A lone tryptophan, flanked by a proline and a threonine in a short loop, is the landmark of the site considered here. The target is a response regulator receiver domain-containing protein from Pseudomonas, and the binder is a helical miniprotein of 74 residues. All structures and binding changes described here are predictions from computation, not experimental observations.

Target sequence: MRRSTDTSDAPGTAVVVFESAMLQRIREAMRGLGLRVEAFADVHRGMEYVQHPQSSISVVVACATLPGVMNGVDLTTTLSHAYPTLPFVLVDHYEGLVENNVMCVDKPWTLEQVEEHVLAMIAKLPLGKRPAVEPTN

Starting binder sequence: MSEELRRIIEEALELLKSDPRLERIFVNILRRAKTLRRLERNIGDFLSQVQEDNPQYNEVYREFMELMERKRRQ

Modelled complex:
């Protein structure tokens, strides 16, 4: 039986920050890529997790148009500068962001585009942080 | 794929002739879908977003949503 603190076998984590209505769909999409998911409907909660994660984060996927004082652009801008090796996918608008670790998906976006961008960003990671890849059988 | 979905796709493509950027995105949705469920979800996401700013797509979106509701009940 494994101890609860042994995370060496765990897949990487996708942190997703989206409106509540979208969270289940995004969670399913990221899990389909072999990632664990930490899902947040609130920008501040998502930022706190990225700053103090419980597991290795492979990618942050944020919706630009979240309501509140800070939105997903603010989250991505702040965190991408603070963590230049952490990949970000910013969905639903990207105008004004110029960072090597940020890919933007402009409107109209699809889950397929988000998945493709996440896979592209993760392909740059060391093997130990990549998602678990299921066999093709 | 159903005849009704094919008709909806054709209606959307006709409207998209006037907007090459949107047309390319939609064509890629059609070309890259691995399953019917993925195709339907991606078409829905596309039409929902496009019709928000482009009222000429309102009717084709409504037709699509009616089709999806009928399929859910089956």

The target's loop runs through Lys107, Pro108, Trp109 and Thr110, and its helices add Arg25, Leu111, Glu112, Glu115 and Glu116 to the site. Each variant is built on, and compared with, the current lead, the best design up to that point. Mutations always refer to the binder. The first lead is the starting design, which cannot be placed reliably on the target, so its residues have no assignable contacts.

## Variant 1: threonine at 53

Asp53→Thr removes a negative charge from helix 3, at a residue with no known partner. This variant is predicted to bind about as well as the current lead and is not kept. Thr53 forms no lasting contact with the target.

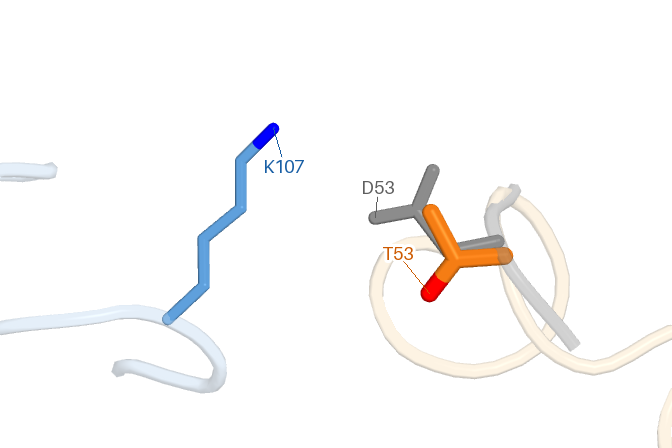
Asp53→Thr is shown with target Lys107, with the old side chain in gray, the new one in orange and the target in blue. These views use one predicted model apiece and draw its polar contacts as dashes; the text follows the consensus of the predictions, so the two can differ.

## Variant 2: serine at 53

Asp53→Ser gives the same position a smaller, unbranched side chain. The predicted outcome is no real change in binding, and the lead stays. Ser53 also finds no steady partner, which suggests that a small hydroxyl residue here does little for this design.

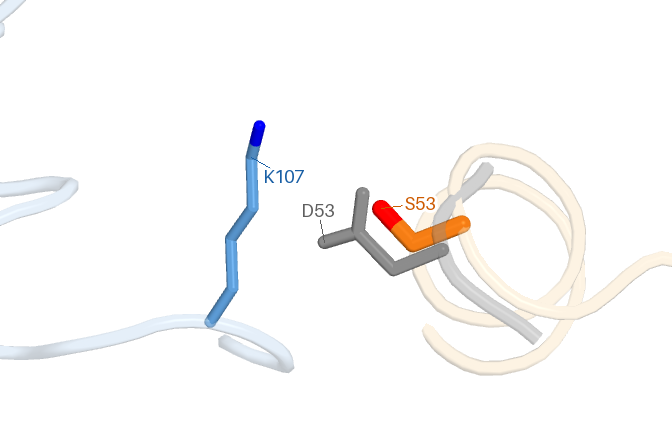
Asp53→Ser is shown with target Lys107.

## Variant 3: along helix 3

Arg38→Asp + Asn42→Asp + Gln49→Met alters three helix 3 residues whose contacts are undefined. Should the binder carry these mutations, its affinity is expected to fall, so they are dropped. Its position remains uncertain. Added negative charge may be unwelcome at a glutamate-rich site, but the three effects cannot be separated.

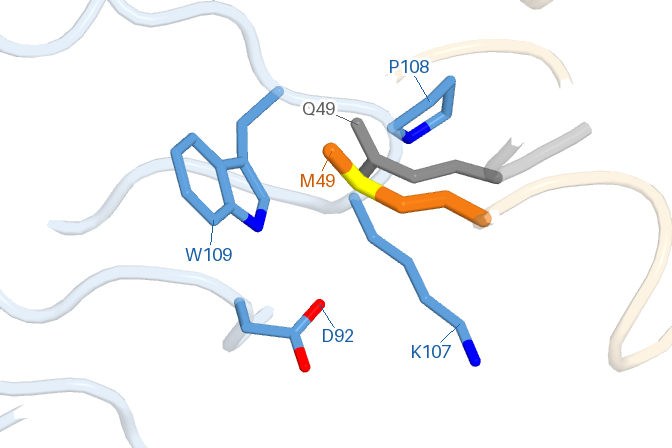
Gln49→Met is shown with target Asp92, Lys107, Pro108 and Trp109.

## Variant 4: prolines and a lysine

Arg21→Pro + Ala33→Lys + Glu52→Pro changes helix 2, the following loop and helix 3, again without known contacts. After these mutations, the binder is predicted to bind more loosely, and they are discarded. No dependable binding mode emerges. Proline lacks the backbone amide hydrogen used in helical hydrogen bonds, so local distortion is one possible cause.

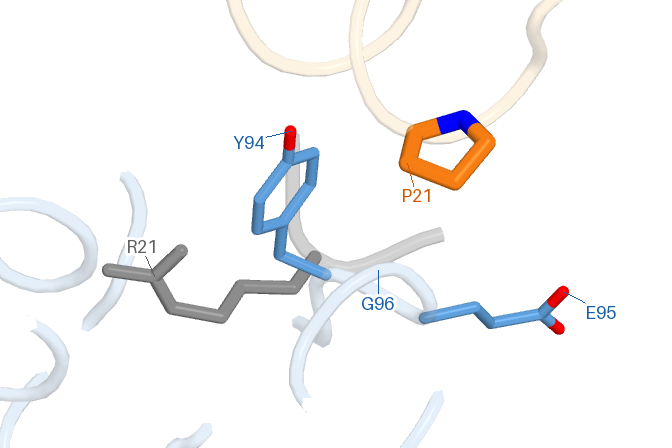
Arg21→Pro is shown with target Tyr94, Glu95 and Gly96, with the old binder overlaid on the new pose.

## Variant 5: positions 29, 33 and 53

Ile29→Thr + Ala33→Ser + Asp53→Trp adds hydroxyl groups to helix 2 and the next loop, and a large aromatic ring to helix 3. The old residues have no established partners. The combination is predicted to weaken binding and is not kept. The binder is still unplaced, and no single mutation can be blamed.

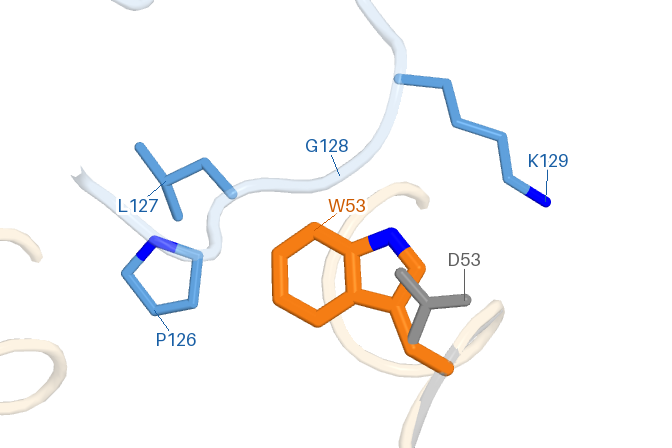
Asp53→Trp is shown with target Pro126, Leu127, Gly128 and Lys129, with the old binder overlaid on the new pose.

## Variant 6: leucine at 32

Arg32→Leu replaces a positive helix 2 residue, whose contacts are unresolved, with a hydrophobic one. Relative to the current lead, it weakens the modelled association and is dropped. With no reliable arrangement of the complex, contacts cannot explain the loss.

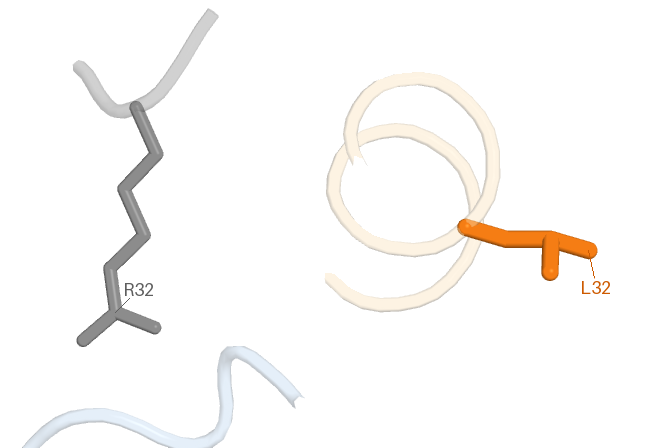
Arg32→Leu is shown with the old binder overlaid on the new pose and no target residue close enough to draw.

## Variant 7: positions 17, 25 and 34

Lys17→Ala + Ile25→Arg + Lys34→Arg changes helix 1, helix 2 and the following loop, all without defined contacts. This variant is a weaker predicted binder than the current lead and is rejected. Its placement is unresolved. Putting a charge at hydrophobic position 25 may disturb packing, though that mutation is not tested alone.

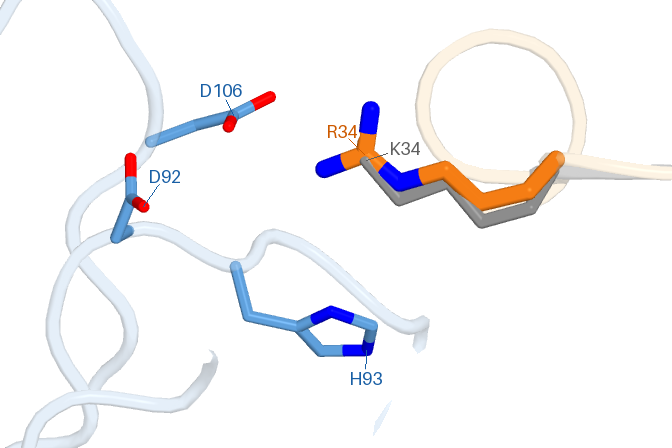
Lys34→Arg is shown with target Asp92, His93 and Asp106, with the old binder overlaid on the new pose.

## Variant 8: positions 25, 32 and 49

Ile25→Lys + Arg32→Ala + Gln49→Glu alters two residues of helix 2 and one of helix 3, none with an assigned partner. The predicted outcome is a loss of binding, and the lead is unchanged. The binder again finds no settled position. Both variants with a charge at position 25 fare worse, although their accompanying mutations could be responsible.

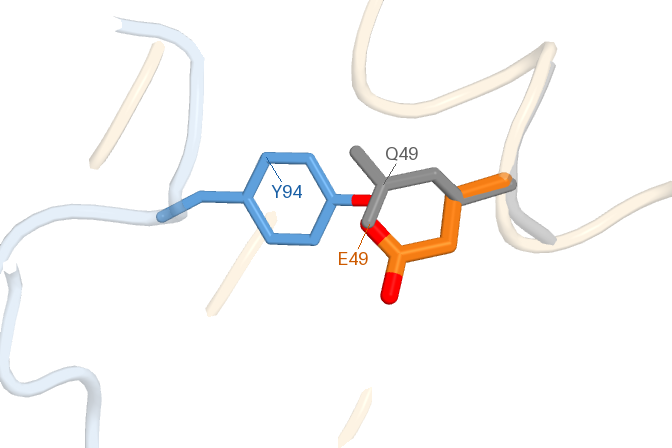
Gln49→Glu is shown with target Tyr94, with the old binder overlaid on the new pose.

## Variant 9: methionine at 29

Ile29→Met exchanges a branched helix 2 side chain of unknown contacts for a more flexible one. With this mutation, affinity is expected to hold roughly steady, and it is not adopted. The complex stays ill defined. Both residues are hydrophobic, which may be why the swap matters little.

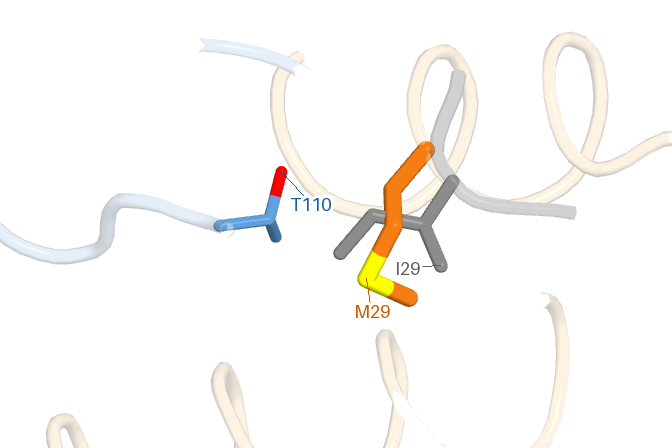
Ile29→Met is shown with target Thr110.

## Variant 10: glycine at 32

Arg32→Gly removes the side chain from this helix 2 position, whose partners are still unknown. The binder is predicted to bind much as before, so the lead stays, and no reliable placement appears. Because glycine also removes the charge, lost charge alone seems unlikely to explain the earlier result with leucine.

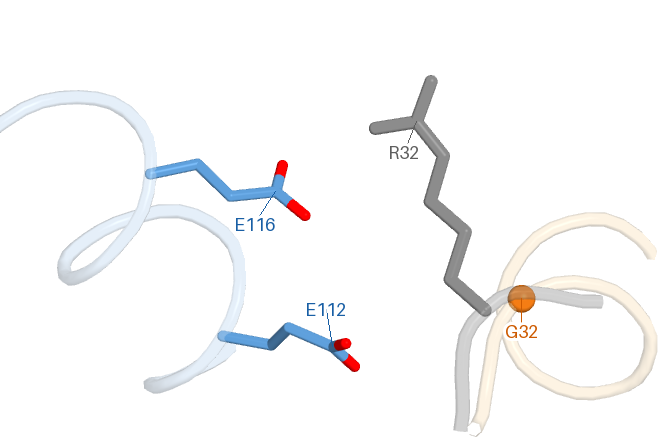
Arg32→Gly is shown with target Glu112 and Glu116.

## Variant 11: lysine at 11

Glu11→Lys reverses a charge in helix 1, where the glutamate has no identified contact. It is predicted to strengthen binding greatly, and this variant becomes the current lead. The binder now has a defined position, with helices 2 and 3 against the target.

Lys11 itself makes no steady contact, so the effect appears indirect. A more positive binder may suit the acidic site, or the lysine may favor a useful arrangement of the binder's helices. The contacts do not decide between these ideas.

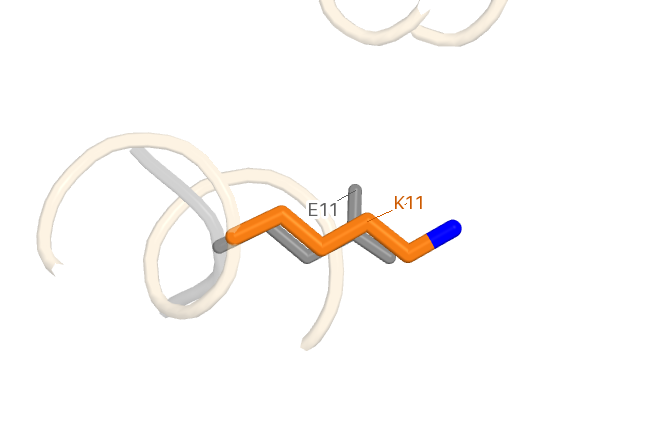
Glu11→Lys is shown with no target residue close enough to draw.

## Variant 12: positions 21, 22 and 42

Arg21→Glu + Leu22→Phe + Asn42→Lys replaces three interface residues. In helix 2, Arg21 hydrogen-bonds to the backbone of target Lys107, and Leu22 rests against target Pro108. In helix 3, Asn42 lies against target Thr110 and hydrogen-bonds to target Glu112.

Relative to the current lead, the combination greatly weakens the modelled association and is discarded. The binder loses its defined position. Phenylalanine may crowd the proline, and lysine may fit poorly where the compact asparagine sat, but neither effect is isolated.

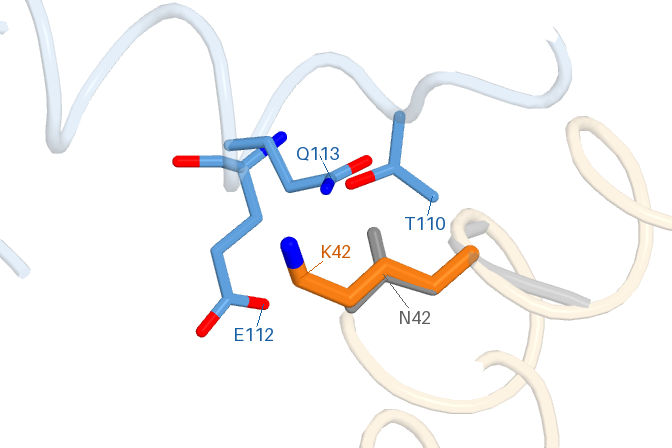
Asn42→Lys is shown with target Thr110, Glu112 and Gln113, with the variant overlaid on the earlier design's pose.

## Variant 13: glutamate at 41

Arg41→Glu reverses a charge in helix 3. The arginine lies against target Leu111 and forms a salt bridge with target Glu115, but it also sits near the like charge of target Arg25. This variant is a stronger predicted binder and becomes the current lead, retaining Lys11.

Glu41 only grazes target Arg25, while binder Arg38 gains a packing contact with target Glu112. Relief of repulsion between the two arginines, perhaps helped by this new contact, probably outweighs the interactions given up. A residue that forms a salt bridge can still be costly overall.

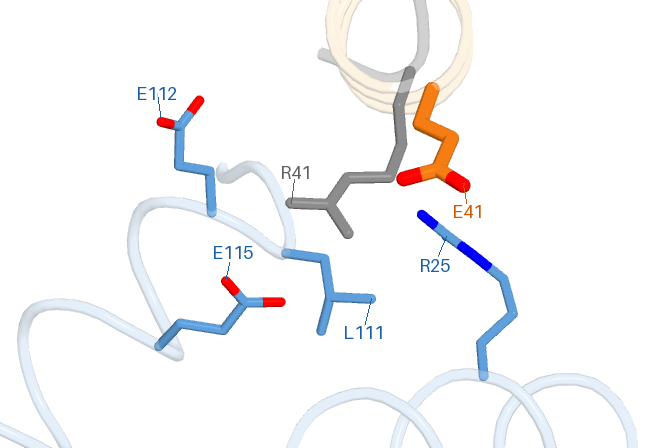
Arg41→Glu is shown with target Arg25, Leu111, Glu112 and Glu115.

## Variant 14: alanine at 50

Val50→Ala trims a helix 3 side chain that sits against target Pro108. The predicted outcome is a loss of binding, and valine is retained. Ala50 has no persistent target contact, probably because its single methyl group cannot reach the proline ring.

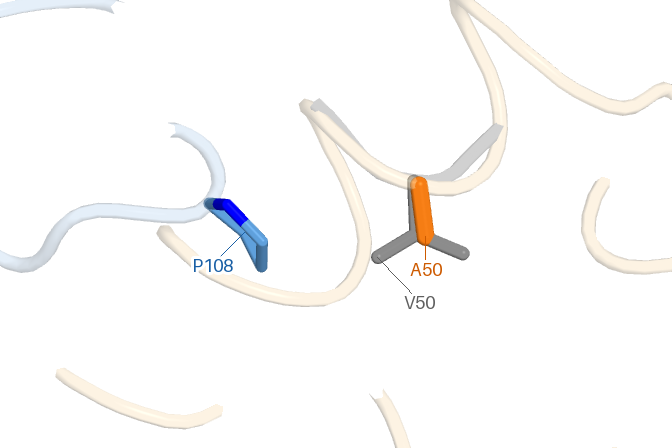
Val50→Ala is shown with target Pro108.

## Variant 15: tyrosine at 50

Val50→Tyr puts a large aromatic residue in place of the same valine beside target Pro108. Should the binder carry it, affinity is expected to fall sharply, so it is rejected. Despite its size, Tyr50 holds no steady contact with the target. Together with the alanine result, this suggests a snug space suited to a compact, branched side chain.

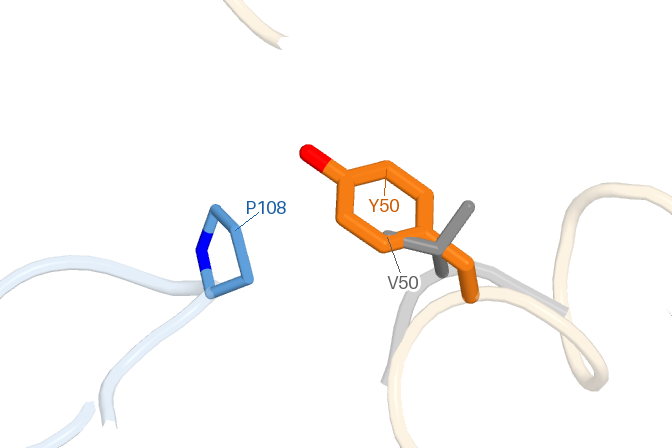
Val50→Tyr is shown with target Pro108.

## Variant 16: histidine at 46

Phe46→His changes another helix 3 residue that presses on target Pro108. After this mutation, the binder is predicted to bind far more loosely, and phenylalanine stays. The complex no longer has a dependable arrangement. The smaller, more polar histidine ring probably makes a poor hydrophobic partner for the proline and may also unsettle the binder's own packing.

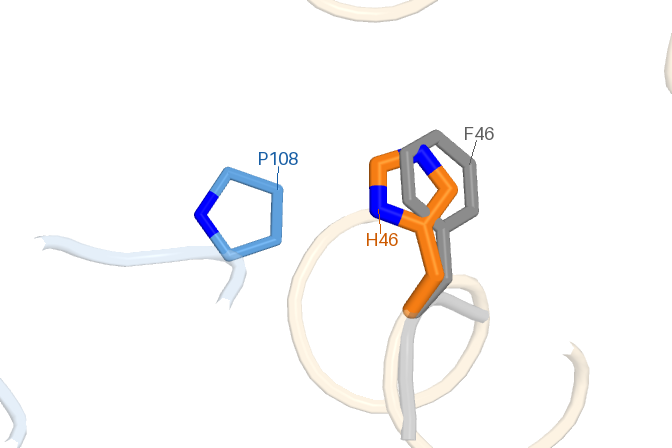
Phe46→His is shown with target Pro108.

## Variant 17: positions 21, 54 and 58

Arg21→Glu + Asn54→Tyr + Asn58→Arg changes helix 2, the loop after helix 3, and helix 4. In the current lead, Arg21 only brushes target Lys107 and Pro108, and neither asparagine has a stable contact. The combination is predicted to strengthen binding, and all three mutations are carried forward.

None of the new residues touches the target consistently, so contacts do not explain the gain. Removing a positive charge near target Lys107 may help, but no mutation can be credited individually. Arg21→Glu also appears in variant 12, which hints that the loss there owes more to Phe22 or Lys42, although the two backgrounds differ.

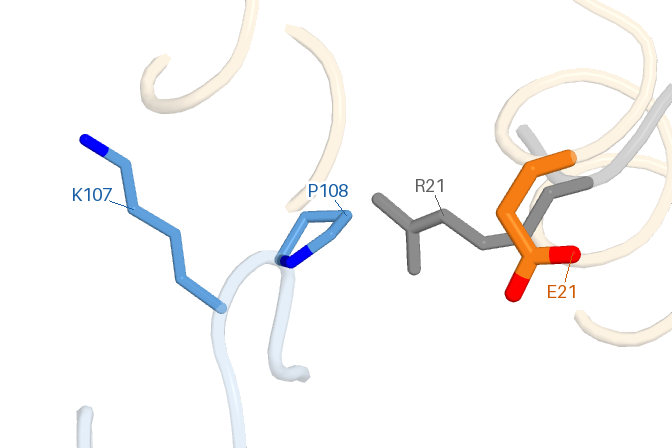
Arg21→Glu is shown with target Lys107 and Pro108.

## The final design and its interface

The best design is variant 17, which carries Glu11→Lys + Arg21→Glu + Arg41→Glu + Asn54→Tyr + Asn58→Arg. It is predicted to bind far better than the starting design, with a confidently modelled interface.

Final binder sequence: MSEELRRIIEKALELLKSDPELERIFVNILRRAKTLRRLEENIGDFLSQVQEDYPQYREVYREFMELMERKRRQ

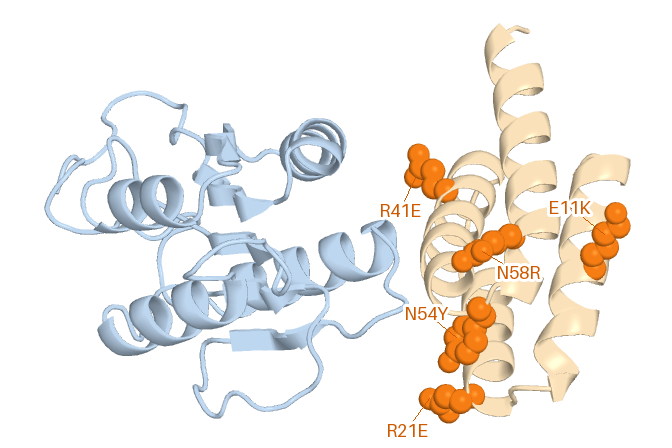
The final complex is shown with the target in pale blue, the binder in pale orange and the side chains that differ from the start as orange spheres.

The predictions favor a close hydrophobic fit around target Pro108, supplied by binder Leu22, Ile25, Phe46 and Val50. The clearest evidence supports a nonpolar aromatic ring at 46 and a compact, branched side chain at 50. Binder Ile29 extends the packing to target Thr110.

Polar side chains on helix 3 engage the loop and its neighbors. Binder Gln49 lies along target Lys107, Pro108 and Trp109, hydrogen-bonding to both the backbone and the side chain of the tryptophan. Binder Asn42 and Asp45 both rest on target Thr110, with Asn42 hydrogen-bonding to target Glu112 and Asp45 to the backbone of target Leu111.

Around these, the modelled interface pairs opposite charges. Binder Arg32 bridges to target Glu116, and binder Arg38 bridges to target Glu115 while leaning on Glu112. Binder Asp45 pairs with target Arg25, and binder Glu52 and Asp53 pair with target Lys107. None of these pairs is tested individually in a well-placed binder, so their separate value is uncertain.

The predictions favor keeping Lys11, despite its lack of direct contact, and preserving the shape and hydrophobicity of the residues around the proline. They argue against arginine at 41 beside target Arg25, histidine at 46, and either alanine or a bulky tyrosine at 50.